Biochemist: The target is Ubiquitin-related modifier 1 from Pucciniales: MAEDDGQETVRTTESISEGQDLIDLKVEFGGGLETLFSNQNSLKIQLPKPHTIRHLVSLLSPQVRPQKSMSLFCSPGPEWDVKPGILPLVNDEDWELLEPSGMHALLKHGDNVMFISTLHGG

The starting nanobody, numbered sequentially along its chain, is: EVQLVESGGGLVQPGGSLTLSCAASGFTISEYDMAWYRQAPGKKRELVAGINLFGGKYYMDSVKGRFTISRDNAKNSVYLQMNSLRAEDTAVYYCAAVDLGPSYKAYWGQGTLVTVSS

Co-folded model of the target and the binder:
Amino acid sequence: MAEDDGQETVRTTESISEGQDLIDLKVEFGGGLETLFSNQNSLKIQLPKPHTIRHLVSLLSPQVRPQKSMSLFCSPGPEWDVKPGILPLVNDEDWELLEPSGMHALLKHGDNVMFISTLHGG
Amino acid sequence: EVQLVESGGGLVQPGGSLTLSCAASGFTISEYDMAWYRQAPGKKRELVAGINLFGGKYYMDSVKGRFTISRDNAKNSVYLQMNSLRAEDTAVYYCAAVDLGPSYKAYWGQGTLVTVSS
């Protein structure tokens, strides 16, 4: 797919905007990360398209408390890279084992996503 | 055709204000992170401000408190209010629509020049 020329590669689904675009996710935090989210161990999230981990991180970022601590969770947008030492798991599988992997990984309705801080991966 | 068209640039004195606008056509901005970047002569392009789909706004440190980004999905447009402008803000300002999908691609405008000069 030639992506340098957006005209040729992008015939997006303009008619699909809201309810059909949303997926439900259970998002969990471990290894102390829950302290950045008001000590909530899990959240129920509705994620509109695109259904990537990157987009999920962008959604979670304004919920970090205090907001200045966002840098402990992710880089600023539009990269939204999860900080080193945090391991995302999708349905208990390491995000790097997915295809596409990492920030590009695709999520589906009903997925469980866990972000866990590792003490050594810092 | 997919386009982003910036407007509102110009010559302004230090301490002045400008509002930049970016109108999108050929796609809807509602599914994108919208951002403003700038590039001064001889410098790398740098992120100035962005706004995600959920209303989360982010700014580079040097513009916090002076610049405000907003989006109006109904008008398919994004804006950058620039207050308390300084000579260091002189640059070409670019609007970008960033697809957070697996390809992680961006559409770019052609830019609008802002010159802050006494």

Structural biologist: Every structure and binding outcome here is a prediction from modeled complexes, not a measurement.

Biochemist: How does the binder's D99→T variant stack up against the start on binding?

Structural biologist: Far behind it, by prediction. D99, in CDR3, only grazes target P50, yet with threonine the binder cannot be placed reliably. That faint contact doesn't explain the loss.

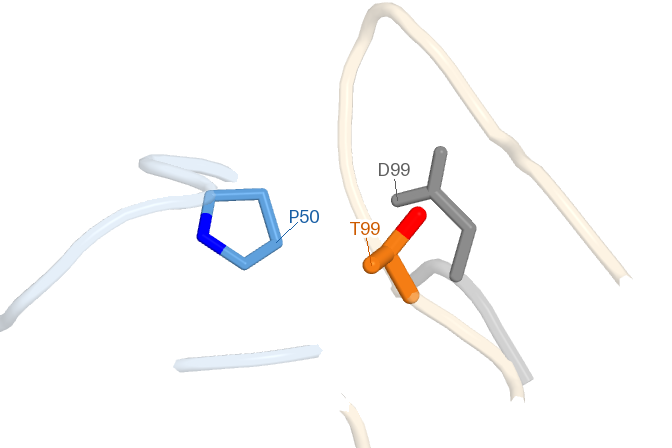
D99→T overlaid on the earlier pose near target P50, with the old side chain gray, the new one orange and target residues blue. Throughout, dashed lines are the polar contacts of just the one model drawn; the description keeps to bonds found in a majority of the models.

Biochemist: How does L53→I change affinity for the target?

Structural biologist: Predicted affinity stays about the same. Both isomers rest against target H55 from CDR2, so they seem to do the same job here. Leucine stays.

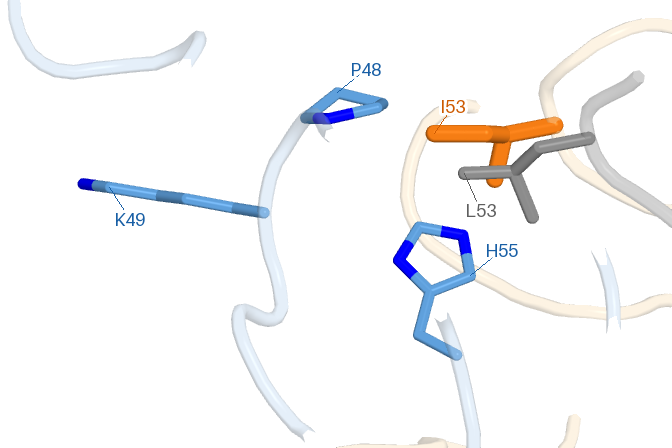
L53→I with target P48, K49 and H55.

Biochemist: Any binding penalty from K105→I?

Structural biologist: Yes, a large predicted one. K105, in CDR3, has no lasting contact with the target, so the contacts don't explain why the variant lacks a dependable pose.

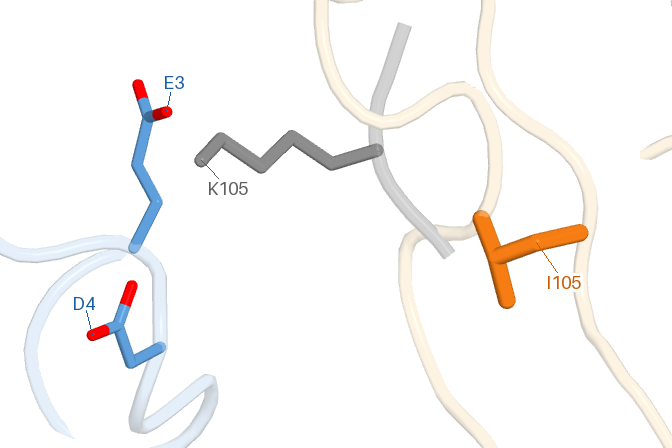
K105→I overlaid on the earlier pose, with target E3 and D4.

Biochemist: How does F54→R compare with the best design so far?

Structural biologist: Behind it in predicted binding. F54, in CDR2, lies against target P48, H55, S58 and L59. Arginine keeps only L59 of these and hydrogen-bonds to the target's Q46 backbone, while binder Y37 picks up target P78. Those gains apparently can't replace the ring's broad, hydrophobic contact.

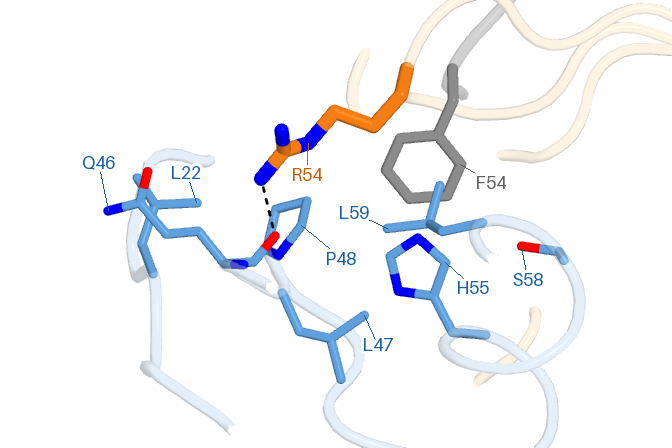
F54→R with target Q46, P48, H55, S58 and L59.

Biochemist: What does Y104→G do to affinity?

Structural biologist: It's expected to lower it sharply. Y104, in CDR3, sits against target R54 and P78 and hydrogen-bonds to the backbone of P78 and E79. Glycine removes the side chain and may loosen the loop, and no convincing complex emerges.

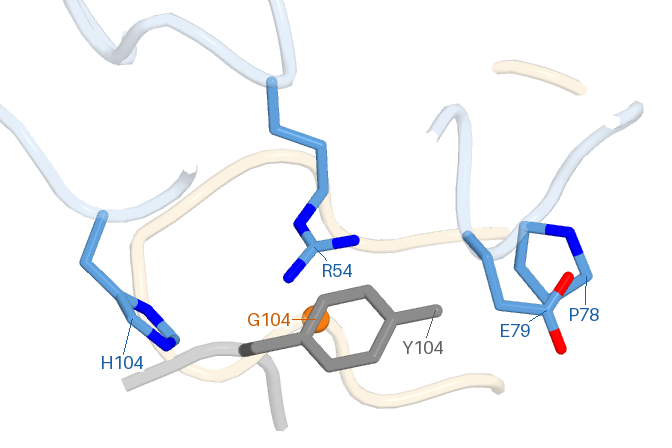
Y104→G with target R54, P78, E79 and H104.

Biochemist: Does N52→L carry a binding penalty?

Structural biologist: A heavy one, as modeled. N52, in CDR2, hydrogen-bonds to the target's S58 backbone and touches W80. Leucine meets target L59 instead, and the binder shifts. Binder D33 loses its hydrogen bond to target W80, and binder F54 loses target H55. Binder L47 trades target P78 for W80, and binder Y37 gains target G77 and P78. The branched hydrophobic side chain may not fit the original arrangement.

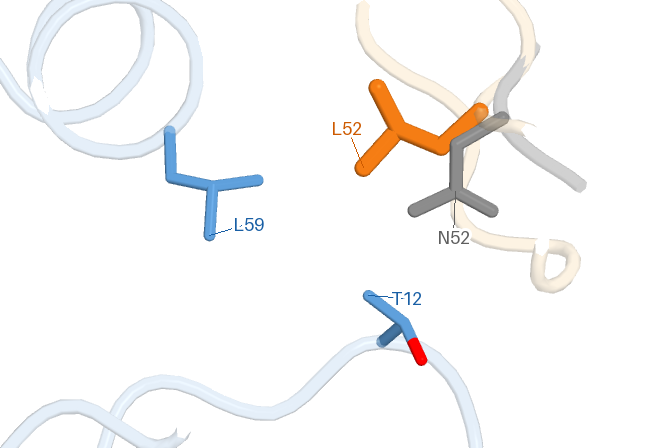
N52→L with target T12 and L59, the old binder overlaid on the new pose.

Biochemist: Where does G101→S stand against the best design so far?

Structural biologist: Far behind in predicted binding. G101, in CDR3, just brushes target P50 and T52, and serine leaves the binder's placement uncertain. The loop may need glycine's small size or backbone freedom.

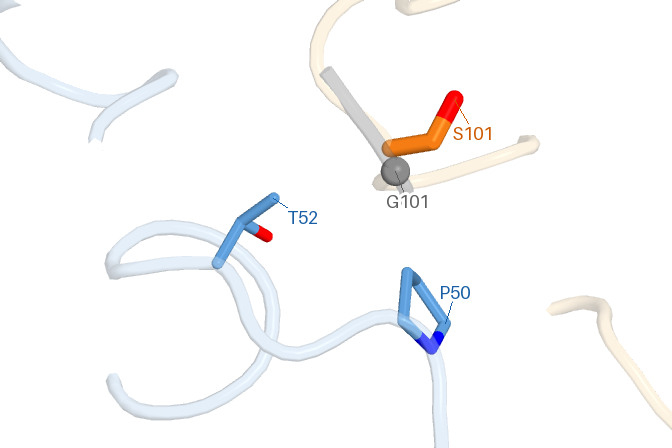
G101→S with target P50 and T52.

Biochemist: How does Y58→K change affinity?

Structural biologist: Computed affinity falls steeply, with no trustworthy pose. Y58, in CDR2, covers target G77, P78 and W80. An aromatic ring suits proline and tryptophan surfaces, and flexible, charged lysine is probably a poor substitute.

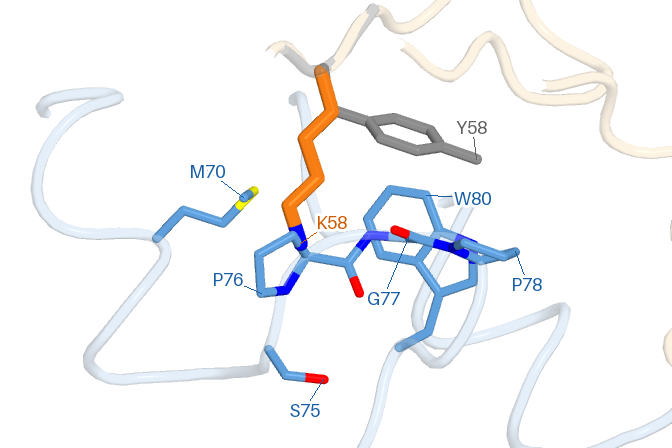
Y58→K overlaid on the earlier pose, with target G77, P78 and W80.

Biochemist: Any penalty from P102→N?

Structural biologist: Yes, a severe one is predicted. P102, in CDR3, nestles against target T52 and L106, and its backbone hydrogen-bonds to target H104. Asparagine keeps only that bond, and binder L47 and Y58 both lose target P78. The bond alone seems insufficient.

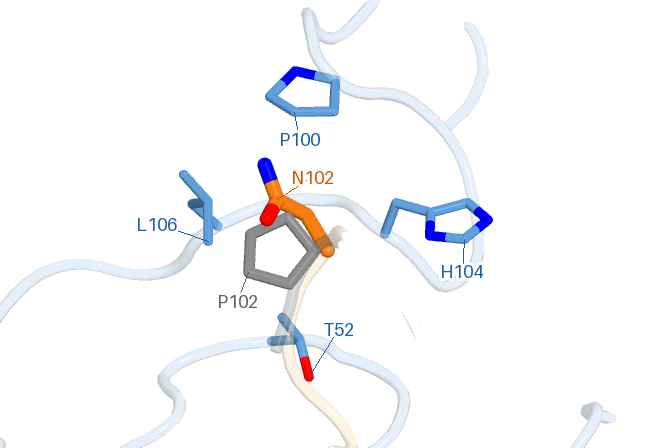
P102→N with target T52, P100, H104 and L106.

Biochemist: How does the Y104→D design stack up?

Structural biologist: Far behind in modeled binding. Aspartate forms a salt bridge with target R54 and touches target H104, but gives up tyrosine's hold on P78 and E79. Binder P102 also loses target T52 and its bond to H104. A charge pair apparently can't make up for the ring and its reach.

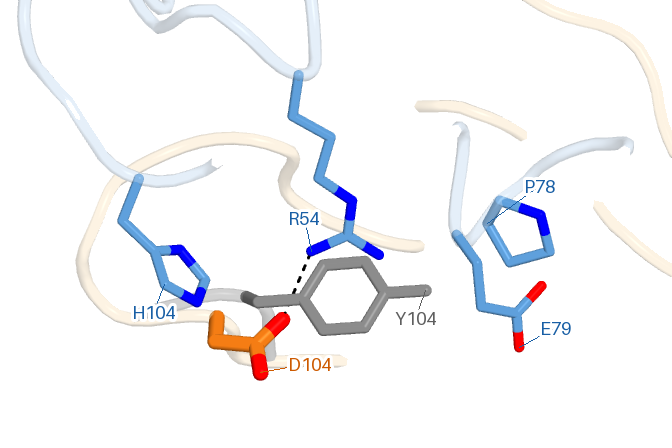
Y104→D with target R54, P78, E79 and H104.

Biochemist: What happens to affinity with P102→L?

Structural biologist: It's predicted to drop a long way. Leucine keeps target L106 and the backbone bond to H104, and leans on target P100 and H104, but T52 is lost and the binder moves. Since asparagine also loses T52, proline's shape or rigidity probably matters more than hydrophobicity alone.

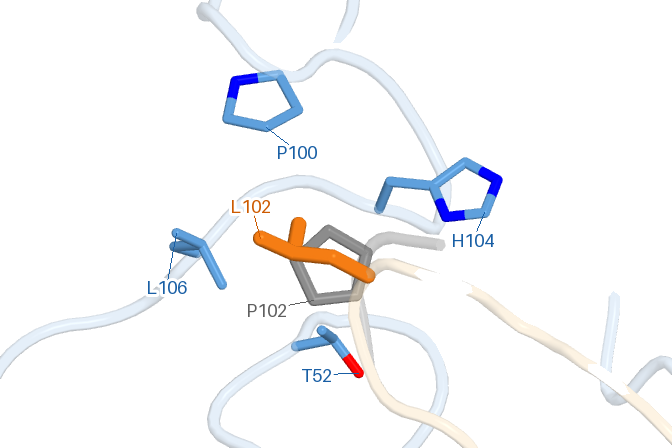
P102→L with target T52, P100, H104 and L106.

Biochemist: Any binding cost to G26→S?

Structural biologist: None; it's a predicted bonus, and this becomes the best design so far. Neither residue at this CDR1 position steadily touches the target, so the contacts leave the gain unexplained.

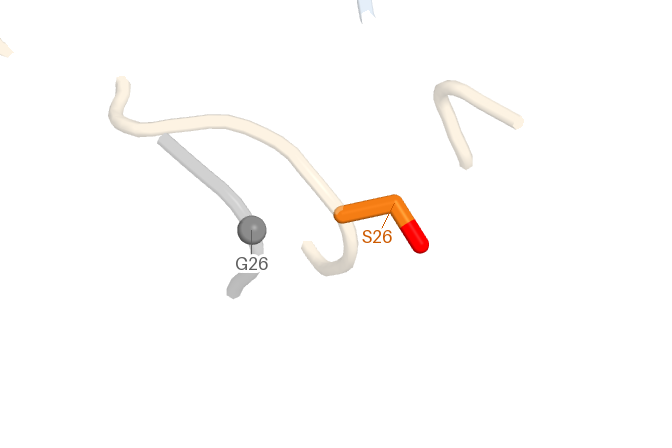
G26→S, with no target residue close enough to draw.

Biochemist: How does adding N52→A compare with that design?

Structural biologist: Ahead of it in predicted binding, so it carries forward. Alanine gives up the hydrogen bond to target S58 and only skims W80, while binder F54 leaves target P48 and H55 and gains P62. Given leucine's result, small size may be what helps, letting CDR2 settle differently.

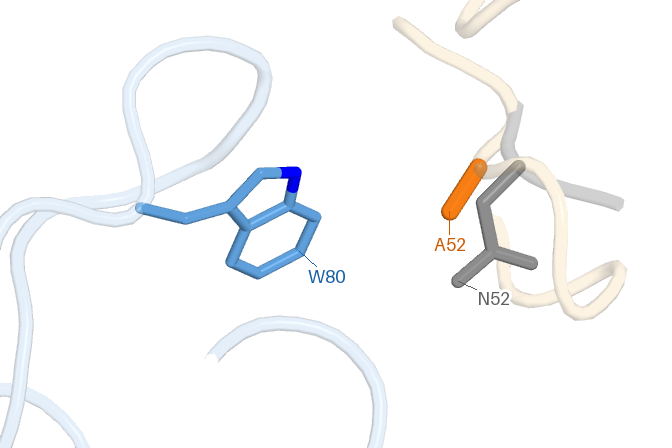
N52→A with target W80, the old binder overlaid on the new pose.

Biochemist: With S26 and A52 in the binder, how does L53→I change affinity?

Structural biologist: Now it raises predicted affinity, and the mutation is kept. Both side chains still touch target H55, so the contacts don't show why an earlier neutral swap helps. Perhaps isoleucine's branching better suits the altered CDR2.

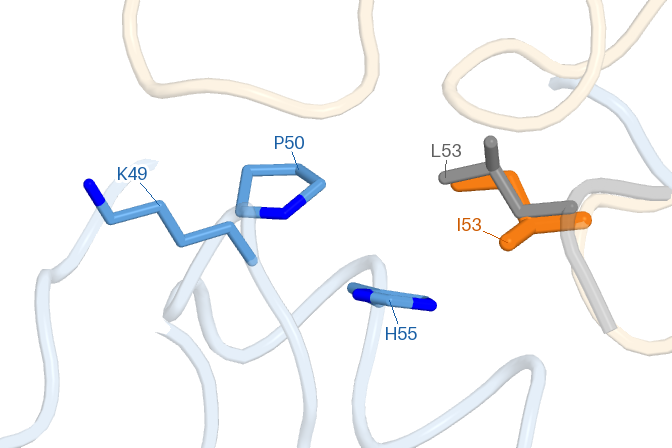
L53→I with target K49, P50 and H55.

Biochemist: Any penalty from F54→R in this background?

Structural biologist: Yes, a large computed one. F54 now lies against target S58, L59, P62 and W80, and arginine yields no reliable placement. In both backgrounds, this largely hydrophobic patch seems to prefer a ring to a charge.

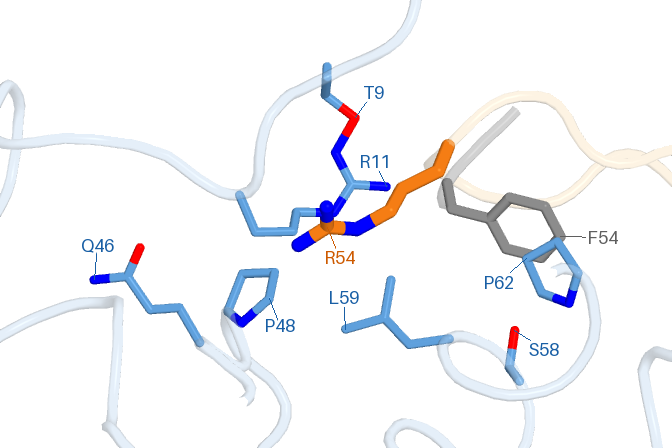
F54→R overlaid on the earlier pose, with target S58, L59 and P62.

Biochemist: How does L100→S fare against the best design so far?

Structural biologist: Its predicted binding trails far behind. L100, in CDR3, fits against target R54, H55 and W80, with a backbone hydrogen bond to T52. Serine could in principle keep that bond, but is probably too small and polar to fill the space, and the pose becomes uncertain.

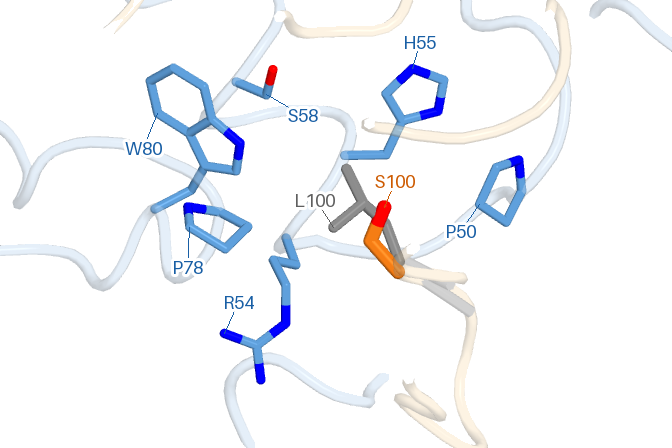
L100→S overlaid on the earlier pose, with target R54, H55 and W80.

Biochemist: How does D99→L affect affinity?

Structural biologist: It's expected to lower it greatly. Binder D99 has no persistent target contact here, yet leucine, like threonine, leaves no credible pose. Aspartate may support CDR3's shape, though the contacts can't establish that.

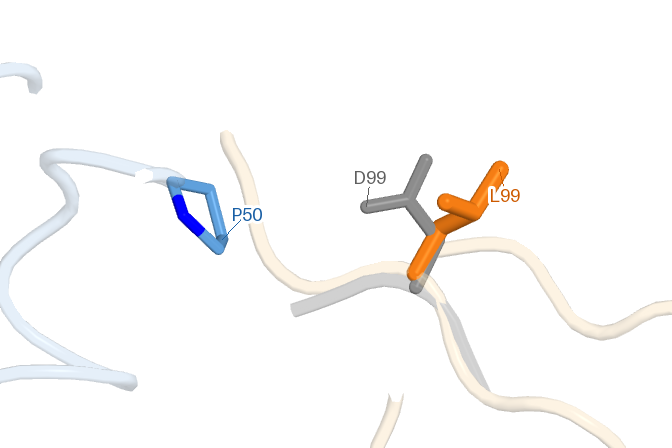
D99→L overlaid on the earlier pose, with target P50.

Biochemist: Is there a penalty for Y104→G on the best design so far?

Structural biologist: Yes, a clear predicted penalty. Tyrosine's contact with target P78 and its backbone-directed bonds to P78 and E79 disappear. Glycine scarcely reaches target R54 and H104, and the binder shifts, again suggesting that tyrosine is an anchor.

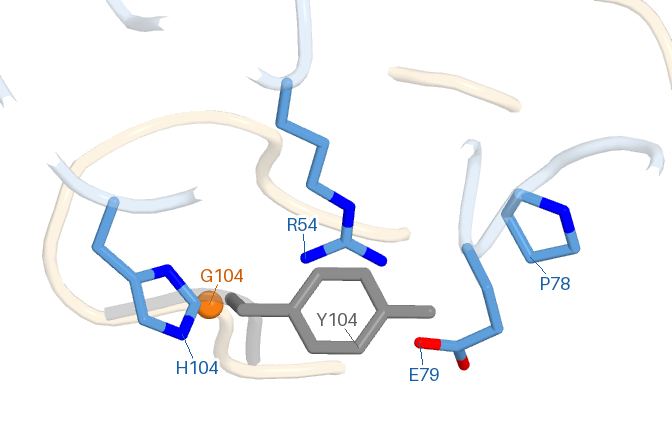
Y104→G with target R54, P78, E79 and H104.

Biochemist: Which design is best overall?

Structural biologist: G26→S + N52→A + L53→I, predicted to bind far better than the start, with a confidently modeled interface: EVQLVESGGGLVQPGGSLTLSCAASSFTISEYDMAWYRQAPGKKRELVAGIAIFGGKYYMDSVKGRFTISRDNAKNSVYLQMNSLRAEDTAVYYCAAVDLGPSYKAYWGQGTLVTVSS

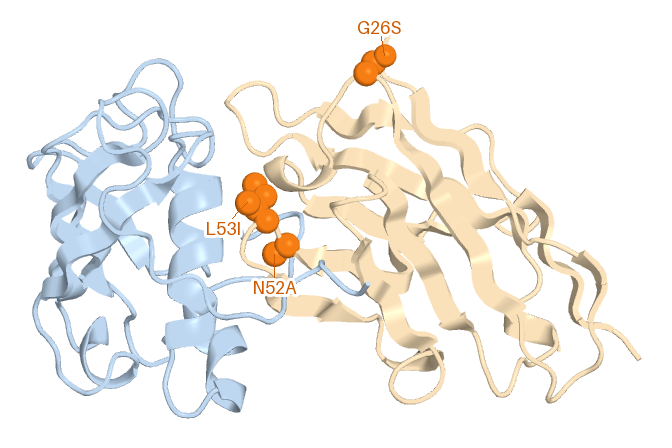
The whole final complex, target pale blue and binder pale orange, with side chains that differ from the start as orange spheres.

Biochemist: What does this target want from a binder?

Structural biologist: The predictions favor aromatic and hydrophobic side chains against its helix around R54 to P62 and its loop from G77 to W80. In the binder's CDR2, that means rings at F54 and Y58, branched I53 and small A52. In CDR3, it means bulky L100, rigid P102, and Y104 for both its ring and its hydrogen bonds. Binder D33, L47 and V98 also meet target P78, and D33 hydrogen-bonds to W80, though no mutation tests them.

They also favor binder S26, D99, G101 and K105, despite little or no target contact. They disfavor swapping the interface rings for charges, shrinking L100 or Y104, replacing P102, or putting leucine at position 52.